Shaping a nanobody against a DUF4298 protein

A helical surface rich in alanine, threonine and glutamate poses a mixed chemical problem: a binder must cover nonpolar patches while leaving hydroxyls and carboxylates with partners or access to water. The target here, a DUF4298 domain-containing protein from Hyphomicrobiales, offers such a surface to a nanobody.

Target sequence: MRYTDELDALRAARDELRRRIAERLALEAGAPFDGTSLETWLTAADEAVEAWENEGEEAQDARAFRPIGPLQDLLAEHAALVERIADTLDRRLS

Starting nanobody: EVQLLESGGGEVQPGGSLRLSCAASGSTSGPYLMSWYRQAPGKQREWVSTITRSGSGSYAESVKGRFTISRDNAKNTLYLQMSSLRAEDTAVYYCARFDLFPRPPTEELVYWGQGTLVTVKP

The two are predicted to dock like this:
Amino acid sequence: MRYTDELDALRAARDELRRRIAERLALEAGAPFDGTSLETWLTAADEAVEAWENEGEEAQDARAFRPIGPLQDLLAEHAALVERIADTLDRRLS
Amino acid sequence: EVQLLESGGGEVQPGGSLRLSCAASGSTSGPYLMSWYRQAPGKQREWVSTITRSGSGSYAESVKGRFTISRDNAKNTLYLQMSSLRAEDTAVYYCARFDLFPRPPTEELVYWGQGTLVTVKP
């Protein structure tokens, strides 16, 4: 593995959060999370992540003042990892 | 407020086909998923199918290969194409919308339609 360091660990954690978001979405729908539907739920997770990241700062702040559900916790953790990955890359390119 | 209205239910012979529609009105601020559920007499409501925004669908094992979920985002309408219908498919079919990030106090996590009855005659 070329990156056996912080960047590799952050990317692995991000990928695991993606799977956890997908599993949470299936659970909330009352659907099984298994190999026959895995790709669809991973696609749903990607769409949720994109929507979370595209919301404006004010919308994200409003969500911070209500009780956060399990899905929103995972999305916030995912966003934080994306930021840490970007910061790590910036440091290596400078 | 989101309102969902199912249509297309009816009576059909075994092996027949039906297409259900779910027209949505109103809007919410965030992303959402659309699903079909069904409830047969004396049974709990069960998940049938879910579709992503990009059109990828997942299905319960009991309907895989016979039912196809689709959506028309421009018309804000969800469809369920049912083929090779069997007596055990007899149920009230519900569409549902799951808002991923509802904004309080007016937006709900889930919106349900009133259902449309599908009867497959023996």

Numbering runs sequentially along each chain and follows no antibody convention. All structures and outcomes are computed, so treat them as plausible estimates rather than measurements. Each round changes the best design so far.

1. With S58F, the binder is predicted to bind far less readily. In CDR2, S58 rests against target T40, whereas the phenylalanine variant cannot be placed reliably on the target. The ring probably needs more room than this spot offers, and the starting design stays.

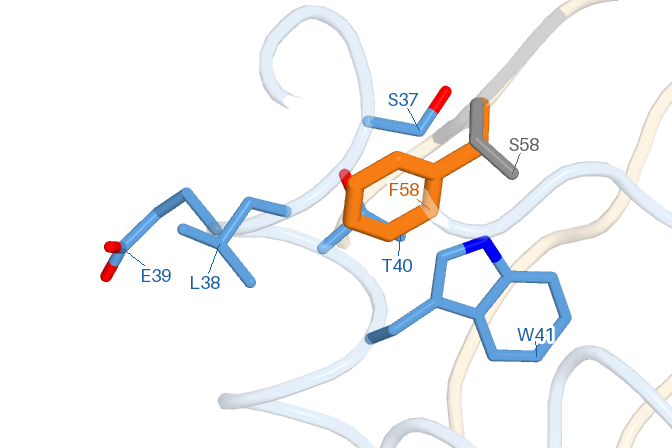
S58F is laid onto the earlier design's pose near target S37, T40 and W41, with the old side chain gray, the new one orange and target residues blue. Here and below, any dashes link polar atoms that lie close in one sampled model; the text follows the consensus of the predictions, so the two can differ.

2. My guess from the model is that T52Y greatly weakens binding. Binder T52, also in CDR2, fits against target T40, T43 and A44, and with tyrosine no convincing complex forms. A long aromatic side chain may hold the loop away from the helix. T52 stays.

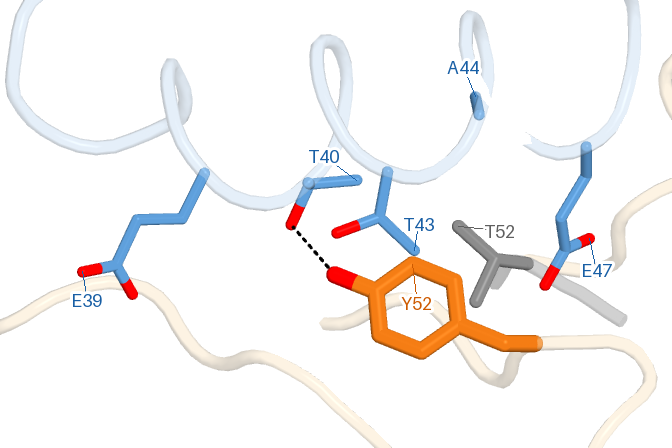
T52Y is shown with target T40, T43, A44 and E47.

3. In this model, D99N/P104S appears to improve binding. In CDR3, position 99 has no steady target contact before or after, and S104 only grazes target R66, where proline packed. Meanwhile, binder R103 gains a salt bridge to target E55, and binder L100 leaves target A48. The loop may settle differently, though neither change can be credited alone. Both are carried forward.

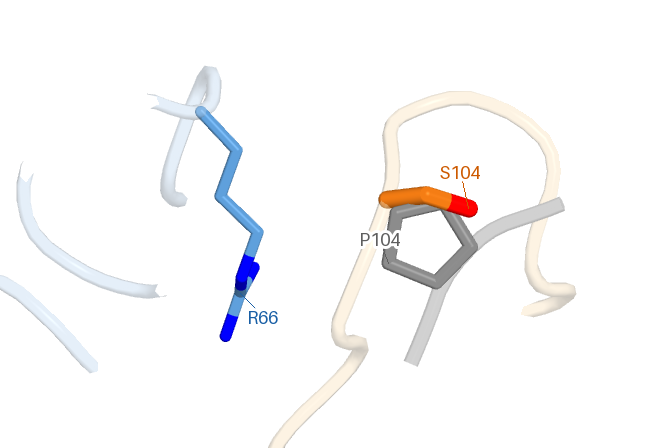
P104S is shown beside target R66.

4. The R53E variant's affinity is estimated to be close to that of the best design so far. Either residue hydrogen-bonds to target E47 through the binder's backbone, which may explain why a negative charge so near E47 is tolerated. R53 stays.

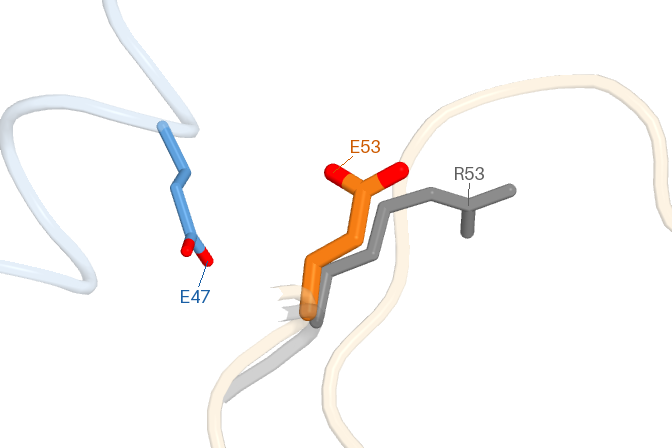
R53E is shown beside target E47.

5. Variant T52Y/R103S is modelled as a severely compromised binder. With no reliable placement, neither the packing of binder T52 nor the salt bridge from binder R103 to target E55 has an identifiable replacement. T52Y is very damaging alone, so the cost of R103S is unknown. Neither is kept.

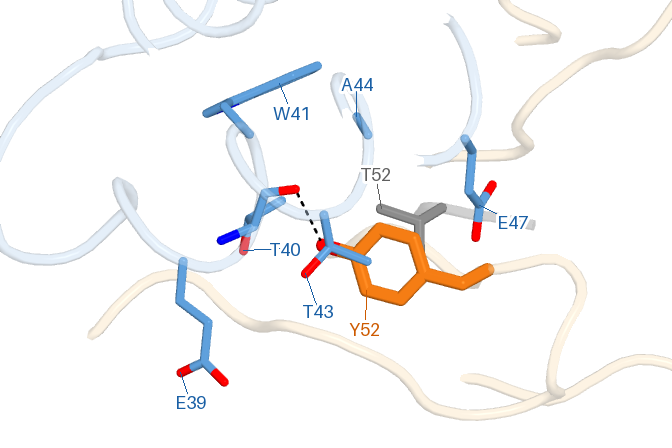
T52Y is shown with target T40, W41, T43 and A44.

6. As for F98I/R103K, the binder is expected to end up binding worse. Isoleucine still packs against target A29, and lysine still pairs with target E55. The contacts do not explain the loss, and both changes are dropped.

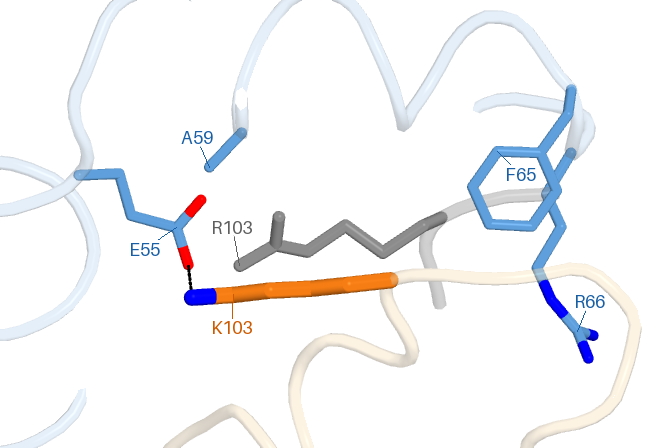
R103K is shown with target E55, A59, F65 and R66.

7. With Y32N, the binder is predicted to bind more readily. Neither residue at this CDR1 position steadily touches the target, so the benefit is presumably indirect. Binder R53 gains a salt bridge to target E50, binder S56 meets target T43, and binder P31 shifts from target A51 to A48. Packing is lost between binder W47 and target G30, and between binder T52 and target T40. Y32N is carried forward.

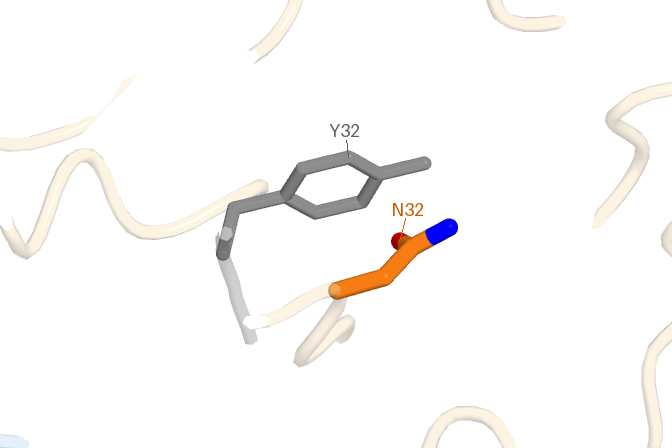
Y32N is shown with no target residue close enough to draw.

8. My guess from the model is that S54F weakens binding. Binder S54 hydrogen-bonds to target E47 through both backbone and hydroxyl, a good match for a carboxylate. Phenylalanine merely brushes E47, and losing those bonds is the likely cost. Binder S56 and L100 also lose their packing against target T43 and L25, respectively. S54 stays.

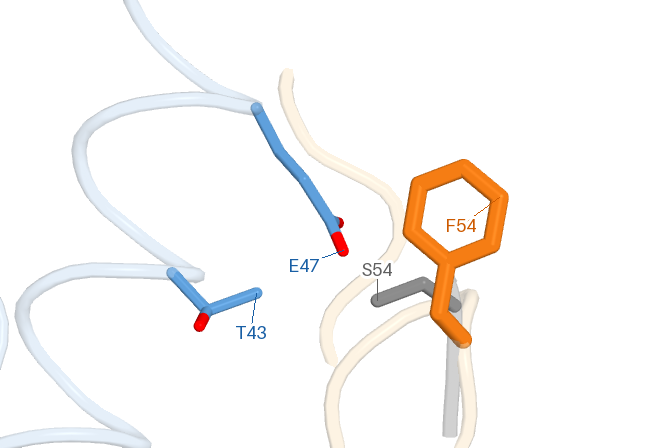
S54F is shown with target T43 and E47.

9. In this model, G57E/S58D appears to leave binding no better or worse. Position 57 keeps its backbone hydrogen bond to target T40, while D58 adds packing and a hydrogen bond to target W41. Packing also grows elsewhere, but binder S56 and K64 lose their hydrogen bonds to target T40 and T36, respectively. The gains and losses may cancel, and neither change is kept.

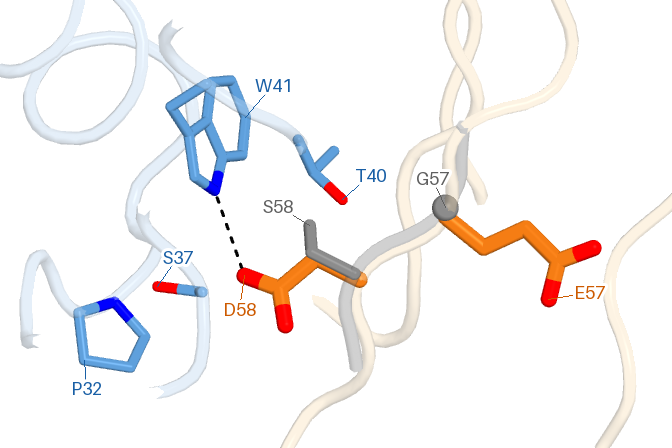
G57E/S58D is shown with target P32, S37, T40 and W41.

10. The F101Q variant's affinity is estimated to be lower than that of the best design so far. In CDR3, F101 lies against a nonpolar patch formed by target A51, W52 and L75. Glutamine only skims target A51, W52 and E55, and its polar amide is probably a poor substitute for the ring. The salt bridge from binder R53 to target E50 also disappears. F101 stays.

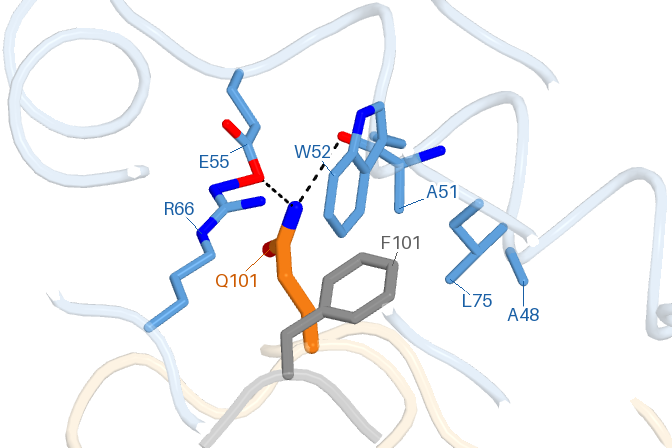
F101Q is shown with target A51, W52, E55 and L75.

11. Variant T50W is modelled as a far poorer binder. Framework residue T50 sits against target W41, and with tryptophan there the complex has no dependable arrangement. A compact residue probably leaves space for the target's ring that a second tryptophan would fill. T50 stays.

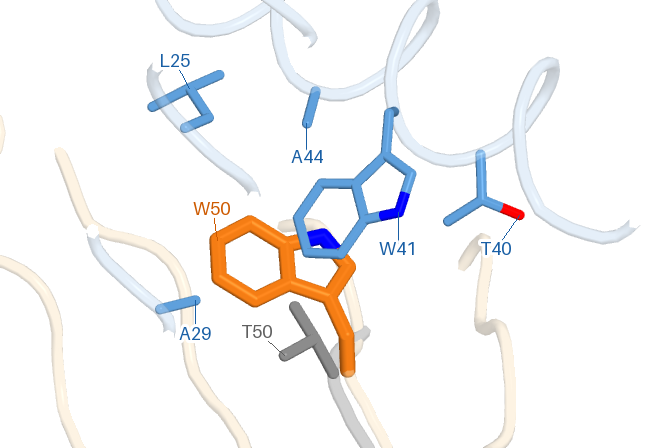
T50W is shown with target L25, A29, W41 and A44.

12. As for F101L/P102A, the binder is expected to end up binding worse. Leucine contacts target A51, W52 and E55 and adds a backbone hydrogen bond to target R63, but misses target L75. Alanine gives up proline's faint contacts with target R66 and Q72. Despite added packing elsewhere, shorter reach or a looser loop could account for the loss. Neither change is kept.

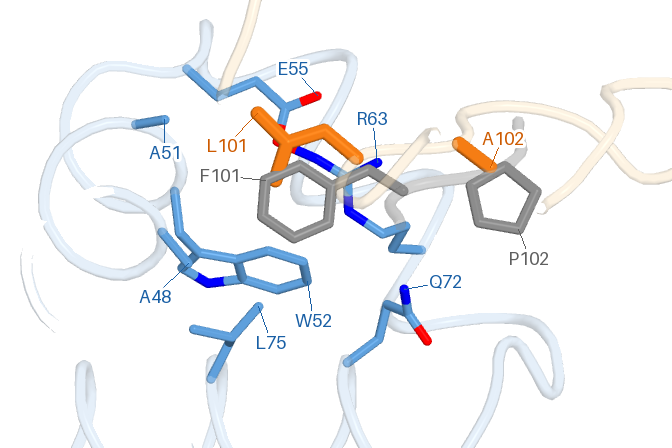
F101L/P102A is shown with target A51, W52, R63, Q72 and L75.

13. With F98H/T106G, the binder is predicted to bind more readily. Histidine rests on target A29 as phenylalanine does, position 106 has no steady target contact either way, and binder P31 regains target A51. A more polar ring or a more flexible CDR3 might help, but the contacts say little and the effects cannot be separated. Both changes are carried forward.

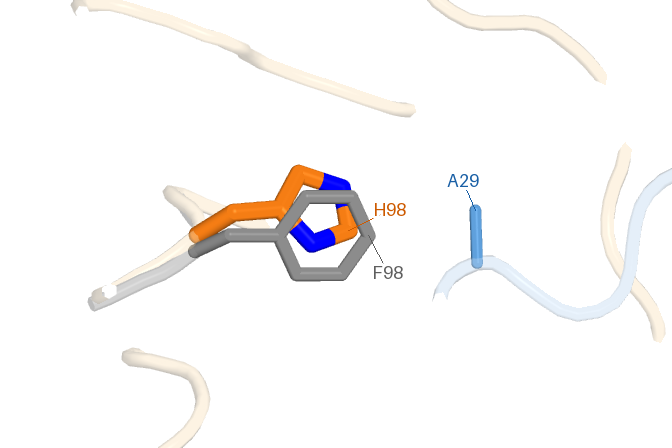
F98H is shown beside target A29.

14. My guess from the model is that S54G/F101H weakens binding. Glycine keeps the backbone bond to target E47 but has no hydroxyl to offer. Histidine retains target A51, W52 and E55 while losing L75, and binder S56 slips off target T43. Either change could be responsible, and both are dropped.

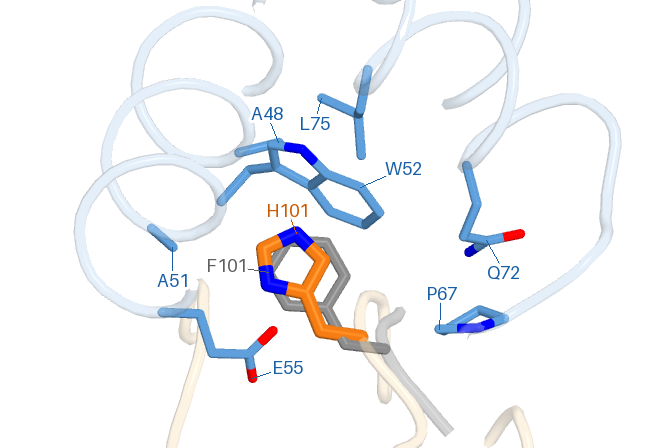
F101H is shown with target A51, W52, E55 and L75.

15. In this model, S29G appears to leave binding about the same. In CDR1, S29 makes only glancing contact with target E55, and glycine makes no steady contact, so there is probably little to lose. S29 stays.

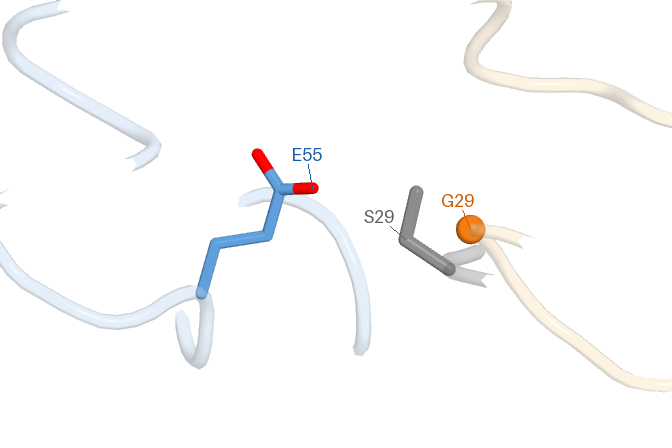
S29G is shown beside target E55.

16. The F101R variant's affinity is estimated to fall below that of the best design so far. Arginine still lies against target W52 and hydrogen-bonds to the backbone of target E55, but gives up A51 and L75. Binder L100 trades target L25 for A48, and binder S56 loses target T43. The new bond apparently cannot repay the lost packing. F101 stays.

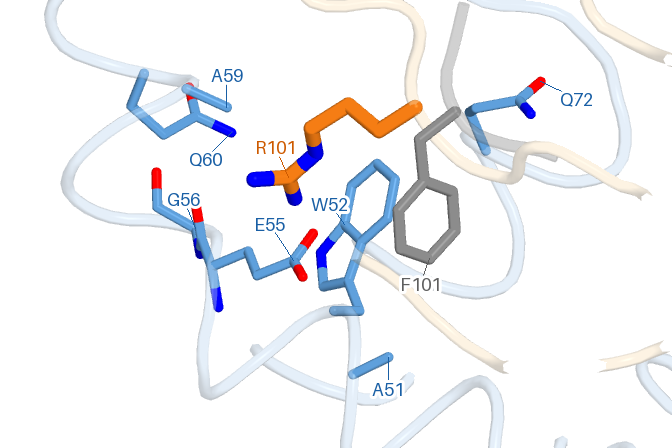
F101R is shown with target A51, W52, E55 and A59.

17. Variant S58V is modelled as roughly equivalent to the best design so far. Valine extends the packing from target T40 to S37 and W41, while binder S56 stops packing against target T40 and T43. As with aspartate, a modest side chain seems to fit without net benefit. S58 stays.

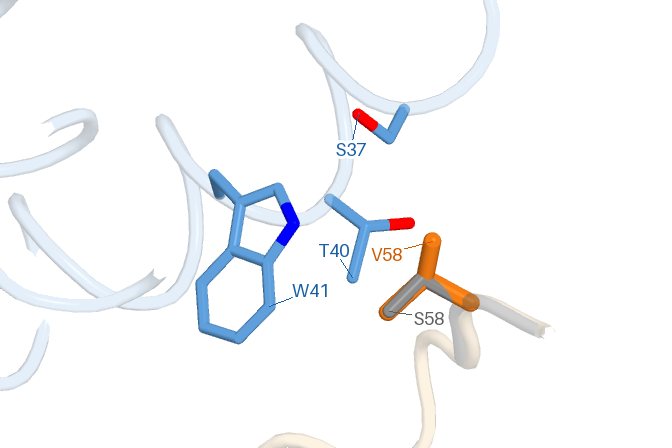
S58V is shown with target S37, T40 and W41.

The best design overall comes from round 13 and carries Y32N/F98H/D99N/P104S/T106G. It is predicted to bind far better than the start, with a confidently modelled interface.

Final nanobody: EVQLLESGGGEVQPGGSLRLSCAASGSTSGPNLMSWYRQAPGKQREWVSTITRSGSGSYAESVKGRFTISRDNAKNTLYLQMSSLRAEDTAVYYCARHNLFPRSPGEELVYWGQGTLVTVKP

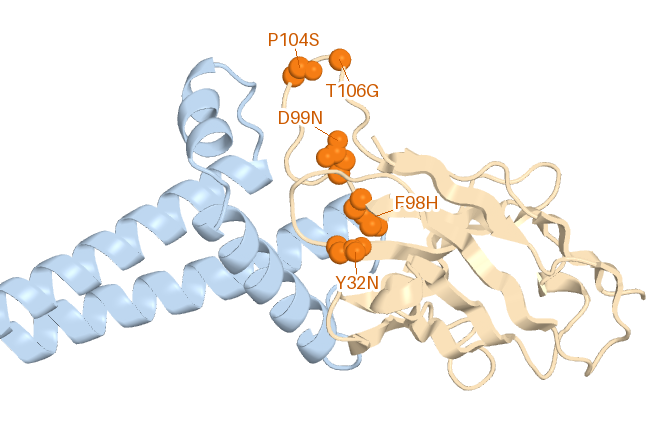
The final complex is shown with the target pale blue, the binder pale orange and the side chains that differ from the start as orange spheres.

Against this target, the predictions favor compact side chains in and around CDR2. These are threonine at binder position 50 against target W41, threonine at 52 against target T43 and A44, and serine at 54 to hydrogen-bond with target E47. Position 58 accepts serine, valine or, alongside G57E, aspartate. Large aromatic residues are disfavored at all four positions. Binder Y37, W47 and K64 add framework contacts, though no round tests them.

In CDR3, the predictions favor phenylalanine at 101, spanning target A51, W52 and L75, beside the untested binder L100 on target L25 and L71. Glutamine and arginine at 101 fare worse alone, as do leucine and histidine in paired changes. The salt bridge from binder R103 to target E55 seems dispensable, since in the final model R103 instead lies on target A59, near the like charge of target R66.

Around this core, the predictions favor N32 and the pairs N99 with S104 and H98 with G106, most of which touch the target little or not at all. They suggest tuning the residues that support the loops while preserving the compact CDR2 face and the nonpolar ring at 101.